The target was UPF0102 protein Tlet_0667, from Thermotogales.

Target sequence: MNWKEAEEKASRYLRHKGFKILARNYRTRFGEIDIIARYRGYLVFVEVKSGNSFFLPRTRVDLQKIRHIQLAANDYIMNTKDSFKGYRIDVIEVTEKGIEHFEDIQI

Starting binder sequence: MSLIERLKKLYKYLSKGTDDEDILLHLMDLYNIVSRAGYEGKSDEEIKKAVEKYKEKVKDNPEAVEVVDEFLEVIDQ

Predicted complex (target, then binder):
Amino acid sequence: MNWKEAEEKASRYLRHKGFKILARNYRTRFGEIDIIARYRGYLVFVEVKSGNSFFLPRTRVDLQKIRHIQLAANDYIMNTKDSFKGYRIDVIEVTEKGIEHFEDIQI
Amino acid sequence: MSLIERLKKLYKYLSKGTDDEDILLHLMDLYNIVSRAGYEGKSDEEIKKAVEKYKEKVKDNPEAVEVVDEFLEVIDQ
Repeated sequence: MNWKEAEEKASRYLRHKGFKILARNYRTRFGEIDIIARYRGYLVFVEVKSGNSFFLPRTRVDLQKIRHIQLAANDYIMNTKDSFKGYRIDVIEVTEKGIEHFEDIQI
Repeated sequence: MSLIERLKKLYKYLSKGTDDEDILLHLMDLYNIVSRAGYEGKSDEEIKKAVEKYKEKVKDNPEAVEVVDEFLEVIDQ
């Protein structure tokens, strides 16, 4: 499954769960955020992973990647006029077997 | 205006005033602390304690401490 297909599946999954997609492939000098969404008043920055892995995203997530997502999130927050209660970072893993959604990754 | 809203405004003001990535990461840590406190319904005193705990975490970095003290000044108003 290529990355573009995984992102489309993640986007449809999120919409079905009641997320409002605000942006996709948000690029900054610090990196890219795959999906930015709003859910129940919260701003959600989503990293989409694709592949055959059965490991939890936290055990395979590069800490430097998460820092770069935070810096890219700062850029988005600075430039948005939307109001929200706060933000979080989620990971969605898409495989041929399905979708796993890991909410509010802490580091 | 609530304390949470004032601290979020401070975050945006300070973030606009710097290109220093390390300072930006400290600001993001503080924004996340403030955002979580708002979500969890924390009192102003609980917010102050969370920010003071973060100050202790970064105590060896004078530039970070200066940023945290800006937040504490707003909290103490």

All structures and binding outcomes described here were predicted by computation, and none was measured in an assay.

## Trial 1: N32D

N32D seemed to leave predicted affinity intact. In the binder's second helix, N32 rested against target Y87. Aspartate, similar in size but negatively charged, kept that contact and added a hydrogen bond to Y87. Elsewhere, binder M28 lost its backbone hydrogen bond to the same tyrosine, and binder K12 lost contact with target M78. The gain and losses may have cancelled, and the starting design remained the parent sequence, the one on which the next mutation was made.

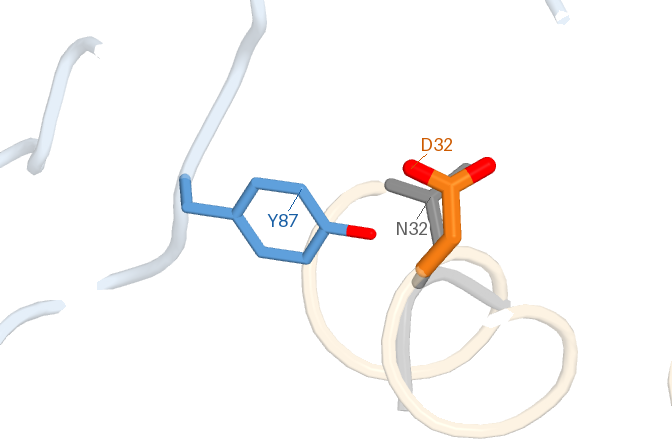
N32D beside target Y87, with the old side chain in gray, the new one in orange and the target in blue. In every panel, a dashed line is a polar contact in that particular model; some don't hold up in repeat predictions, and the text doesn't count them.

## Trial 2: E21Y

E21Y was predicted to make a worse binder. The glutamate, early in the second helix, lay against target F30. An aromatic ring might seem a natural partner for phenylalanine, but the tyrosine could not be placed reliably, so its contacts offered no explanation. The mutation was dropped.

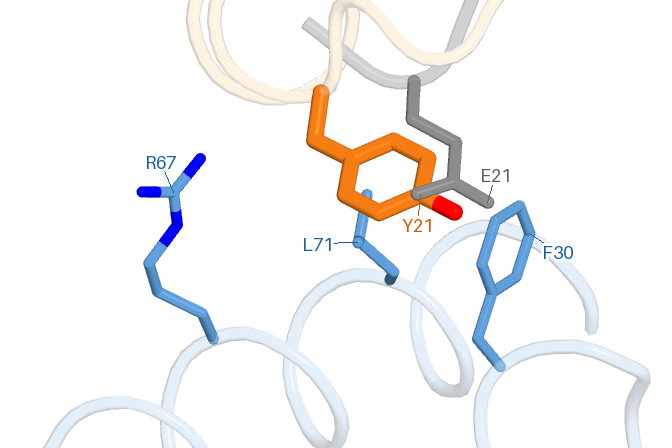
E21Y with target F30, R67 and L71.

## Trial 3: M28L

With M28L in place, the binder was predicted to hold the target more tightly. From the middle of the second helix, methionine had touched target Q70, A73, N74 and Y87, whereas leucine reached only Q70 and Y87. Nearby, however, binder L24 settled against target F30 and L71, and binder K12 gained a hydrogen bond to the backbone of target T80. Binder K8 gave up its bonds to the target backbone at F84 and K85, and binder K16 left target M78.

The shorter, less flexible leucine may have let the helix seat better as a whole. M28L entered the parent sequence.

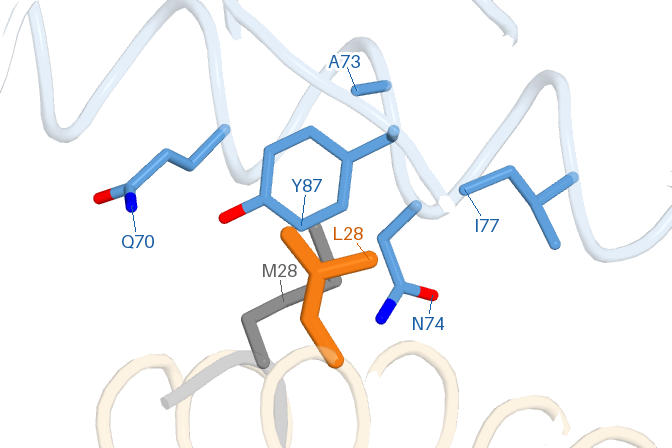
M28L among target Q70, A73, N74, I77 and Y87.

## Trial 4: S35W

When S35W was examined, computed binding fell sharply. Binder S35, in the second helix, only grazed the target loop at F84, K85 and G86. Tryptophan, for all its size, merely brushed S83, F84 and K85, and hydrogen bonds from binder K12 to target T80 and from the binder L24 backbone to target N74 disappeared. There was probably too little room for the ring, and serine was retained.

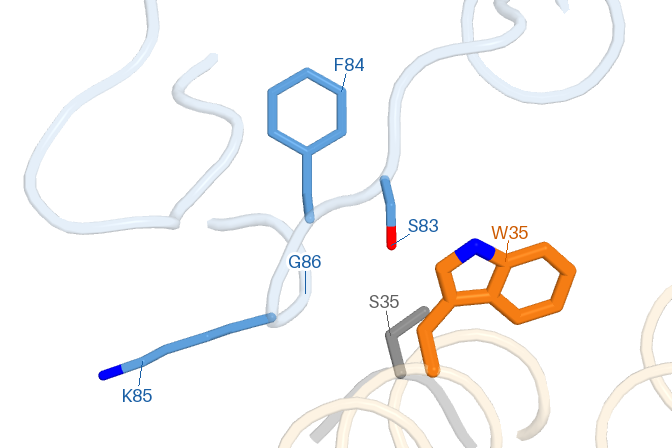
S35W beside target S83, F84, K85 and G86.

## Trial 5: E21M

E21M appeared to diminish predicted affinity greatly. In the parent sequence, E21 now lay against target F30 and L71 and formed a salt bridge with target R67. Methionine preserved the nonpolar contacts but could not pair with the arginine, which suggested that the charge was the valuable part of this side chain. Glutamate stayed.

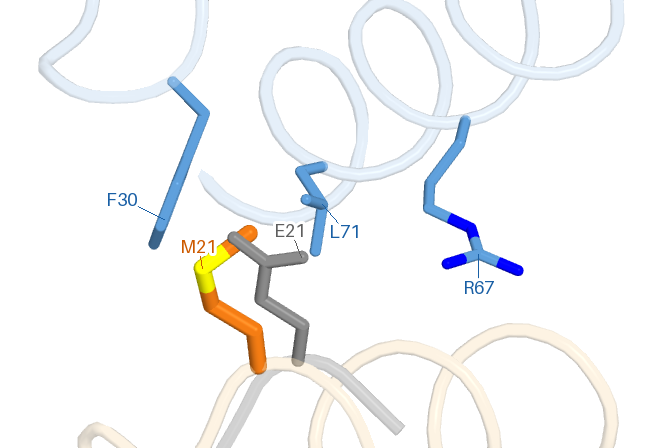
E21M with target F30, R67 and L71.

## Trial 6: D19E

D19E was modelled as a roughly neutral change. In the loop between the binder's first two helices, D19 formed a salt bridge with target R29, while the longer glutamate made only glancing contact. This pairing may have contributed little, or a nearby negative charge may have sufficed. The parent sequence was unchanged.

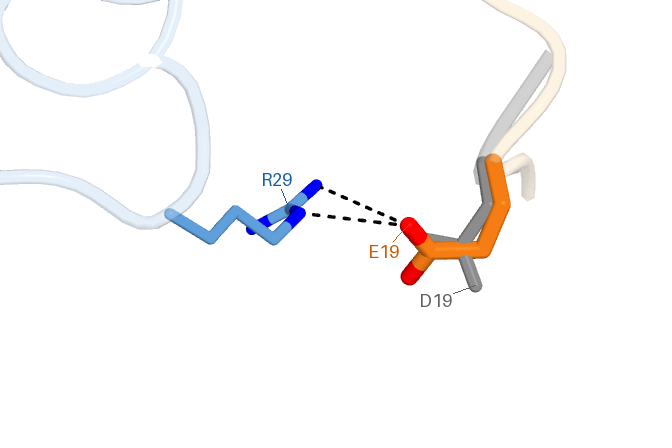
D19E next to target R29.

## Trial 7: S15A

Once it carried S15A, the binder was expected to bind more tightly. Serine and alanine both touched target M78 from the first helix, but the variant added contacts between binder K16 and target M78 and between binder L28 and target N74. Alanine favors helices more than serine does and offers methionine a wholly nonpolar neighbor, and either property could have helped. S15A joined M28L in the parent sequence.

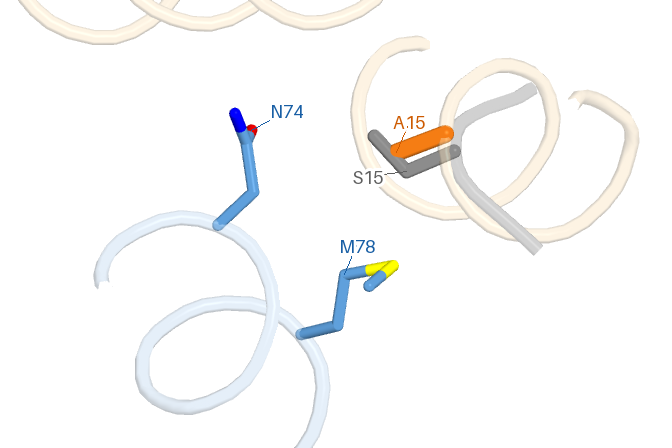
S15A with target N74 and M78.

## Trial 8: Y31L

Y31L was examined next, and it diminished predicted binding. In the second helix, Y31 leaned on target I77, and leucine touched both I77 and F84. Binder K8 traded a hydrogen bond to target S83 for one to the F84 backbone, while binder R36 gained a hydrogen bond to the backbone of target Y87 and a salt bridge with target D104. These apparent gains did not explain the poorer result. Tyrosine was kept.

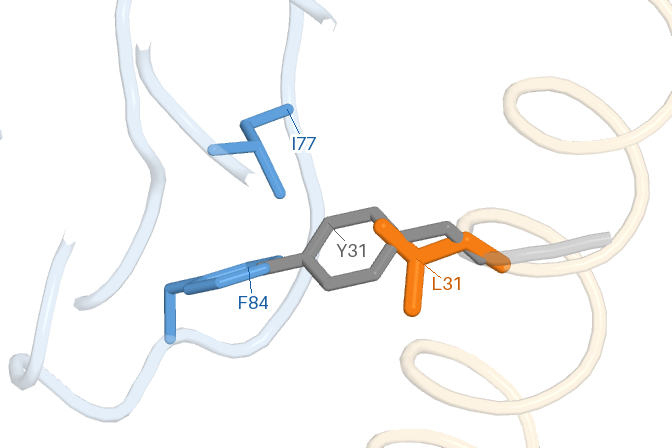
Y31L beside target I77 and F84.

## Trial 9: D22E

D22E seemed to leave computed affinity about where it was. Near the start of the second helix, either acid formed a salt bridge with target R67, whose long, flexible side chain presumably accommodated the difference in reach. The mutation was not carried forward.

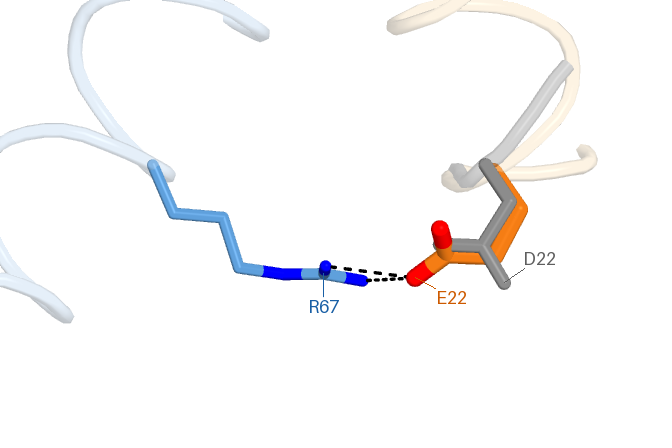
D22E next to target R67.

## Trial 10: L28K

The prediction for L28K was a far worse binder. Binder L28 nestled against target Q70, N74 and Y87, whereas no dependable position emerged for lysine. Both methionine and leucine had been accommodated here, so a plausible cause was the cost of partly burying a charge. Leucine remained.

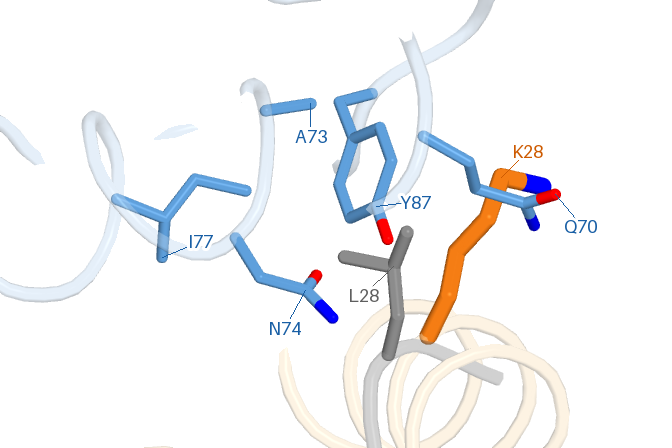
L28K among target Q70, A73, N74, I77 and Y87.

## Trial 11: S35I

With S35I in place, the modelled binder held the target much more loosely. Isoleucine pressed against target F84, where serine had only skimmed the loop. The binder's first helix, however, lost the hydrogen bonds from K8 to target S83 and from K12 to target T80, along with the contact between Y11 and target I77. As with tryptophan, added bulk at position 35 seemed to unsettle other parts of the interface, and the mutation was discarded.

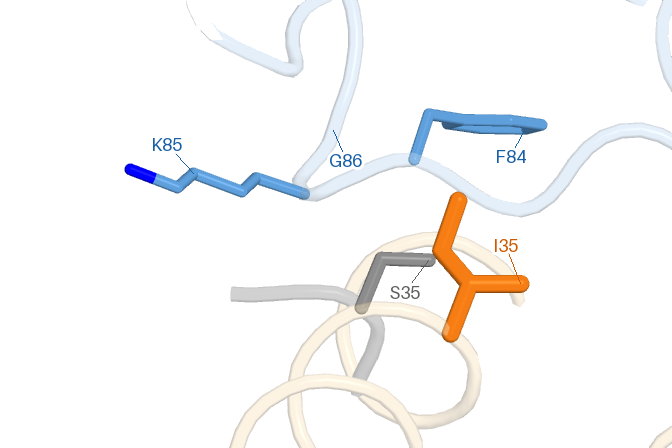
S35I beside target F84, K85 and G86.

## Trial 12: Y39S

This trial examined Y39S, which greatly weakened predicted binding. Late in the second helix, both tyrosine and serine touched target K85. Elsewhere, binder Y11 lost its hydrogen bond to target N74 and its contact with I77, binder K8 moved from target S83 to M78 and T80, and binder Y31 reached target G86. The large ring may have braced the binder in an orientation that suited Y11. The parent sequence kept Y39.

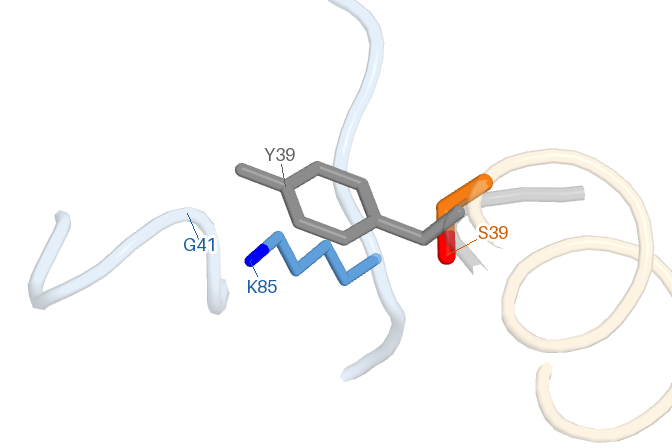
Y39S with target G41 and K85.

## Trial 13: A15W

A15W appeared to reduce computed affinity severely. Binder A15 sat against target M78, and the placement of tryptophan was uncertain. Since serine had fitted and alanine had done better, the site probably had room only for a small side chain. Alanine stayed.

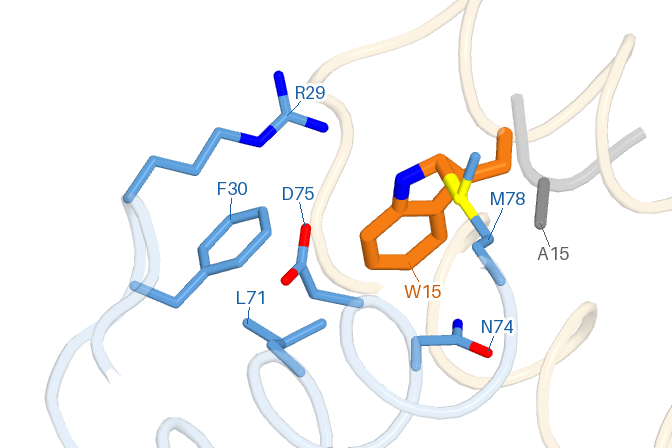
A15W among target R29, F30, L71, N74, D75 and M78.

## Trial 14: N32T

N32T was predicted to make a better binder. Binder N32 had rested on target Y87 and hydrogen-bonded to its backbone, whereas threonine only brushed target F84, G86 and Y87. Binder K8 left target S83 to touch M78 and bond to the T80 backbone, and the backbone of binder A15 gained a hydrogen bond to target R29. Binder K12 lost its bond to target T80, and binder E21 its contact with target F30.

The benefit seemed to come from a resettling of the interface around a shorter side chain, since the local contacts had thinned. N32T was added to the parent sequence.

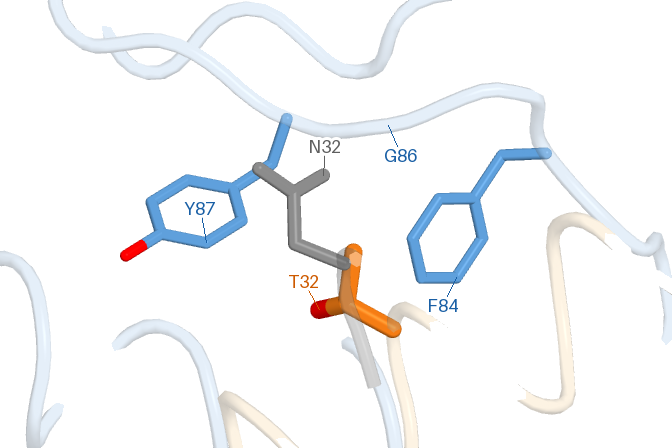
N32T beside target F84, G86 and Y87.

## Trial 15: L25H

Once it carried L25H, the binder was expected to bind far more loosely. In the second helix, L25 lay across R67, Q70 and L71 of a target helix. Histidine scarcely reached Q70, and binder K8 also lost contact with target M78. The flat, polar ring was probably a poor substitute for leucine against L71 and the aliphatic stems of its neighbors. The mutation was dropped.

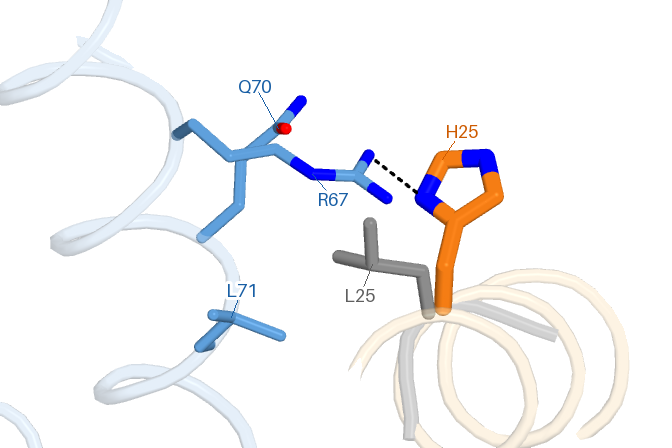
L25H with target R67, Q70 and L71.

## Trial 16: T32V

When T32V was examined, predicted binding was much diminished. Valine made firmer contact with target Y87 than threonine had, and binder E21 regained target F30. However, binder K8 lost its hold on target M78 and T80, and the binder A15 backbone lost its bond to target R29, undoing the gains that had accompanied N32T. Valine resembles threonine with a methyl in place of the hydroxyl, so polarity probably mattered here, consistent with the earlier tolerance of asparagine and aspartate. Threonine was retained.

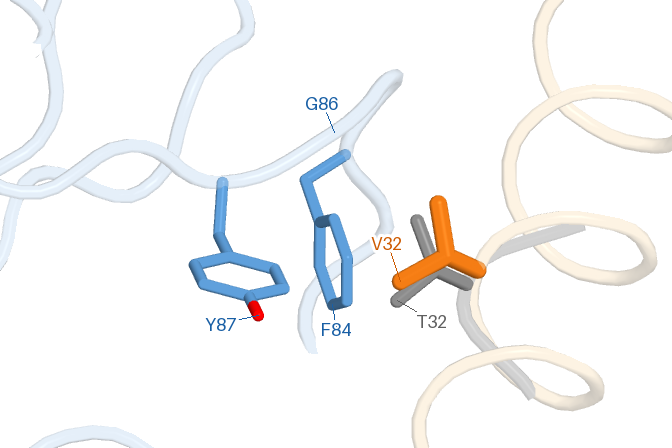
T32V beside target F84, G86 and Y87.

## The resulting design

The best design carried S15A/M28L/N32T and was predicted to bind far better than the starting sequence.

Final binder sequence: MSLIERLKKLYKYLAKGTDDEDILLHLLDLYTIVSRAGYEGKSDEEIKKAVEKYKEKVKDNPEAVEVVDEFLEVIDQ

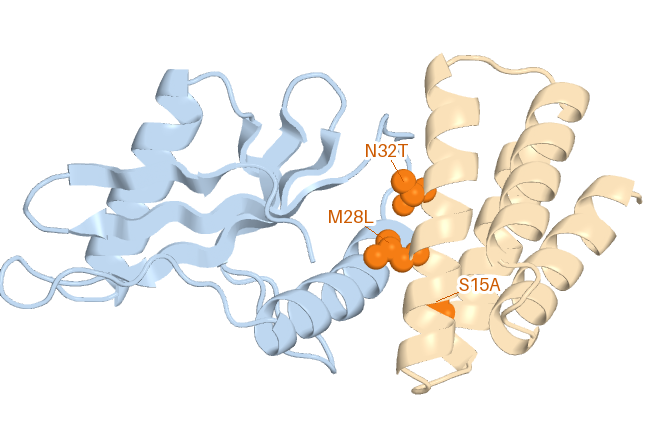
The whole final complex, with the target in pale blue, the binder in pale orange and the side chains of S15A/M28L/N32T as orange spheres.

## What the target asked of a binder

The predictions favored compact nonpolar side chains along the target helix bearing R67 to M78. Binder L24, L25 and L28 together covered target F30, R67, Q70, L71 and Y87, while binder Y11 hydrogen-bonded to target N74 and lay against I77 and M78. Lysines of the binder's first helix flanked target M78. Tyrosine was preferred to leucine at binder position 31, beside target I77 and F84, and strongly preferred to serine at 39, beside target G41 and S83 to K85.

Acidic residues suited the target's arginines. The charge of binder E21, paired with target R67, appeared important, whereas either acid served at binder positions 19 and 22, facing target R29 and R67 respectively.

Elsewhere on the binder the predictions favored small residues: alanine at 15, threonine at 32 and serine at 35. They argued against bulk at 15 or 35, histidine at 25, lysine at 28, an uncharged replacement at 21 and nonpolar valine at 32. A closer contact at the mutated position was a poor guide to predicted binding when it came with losses across the rest of the interface.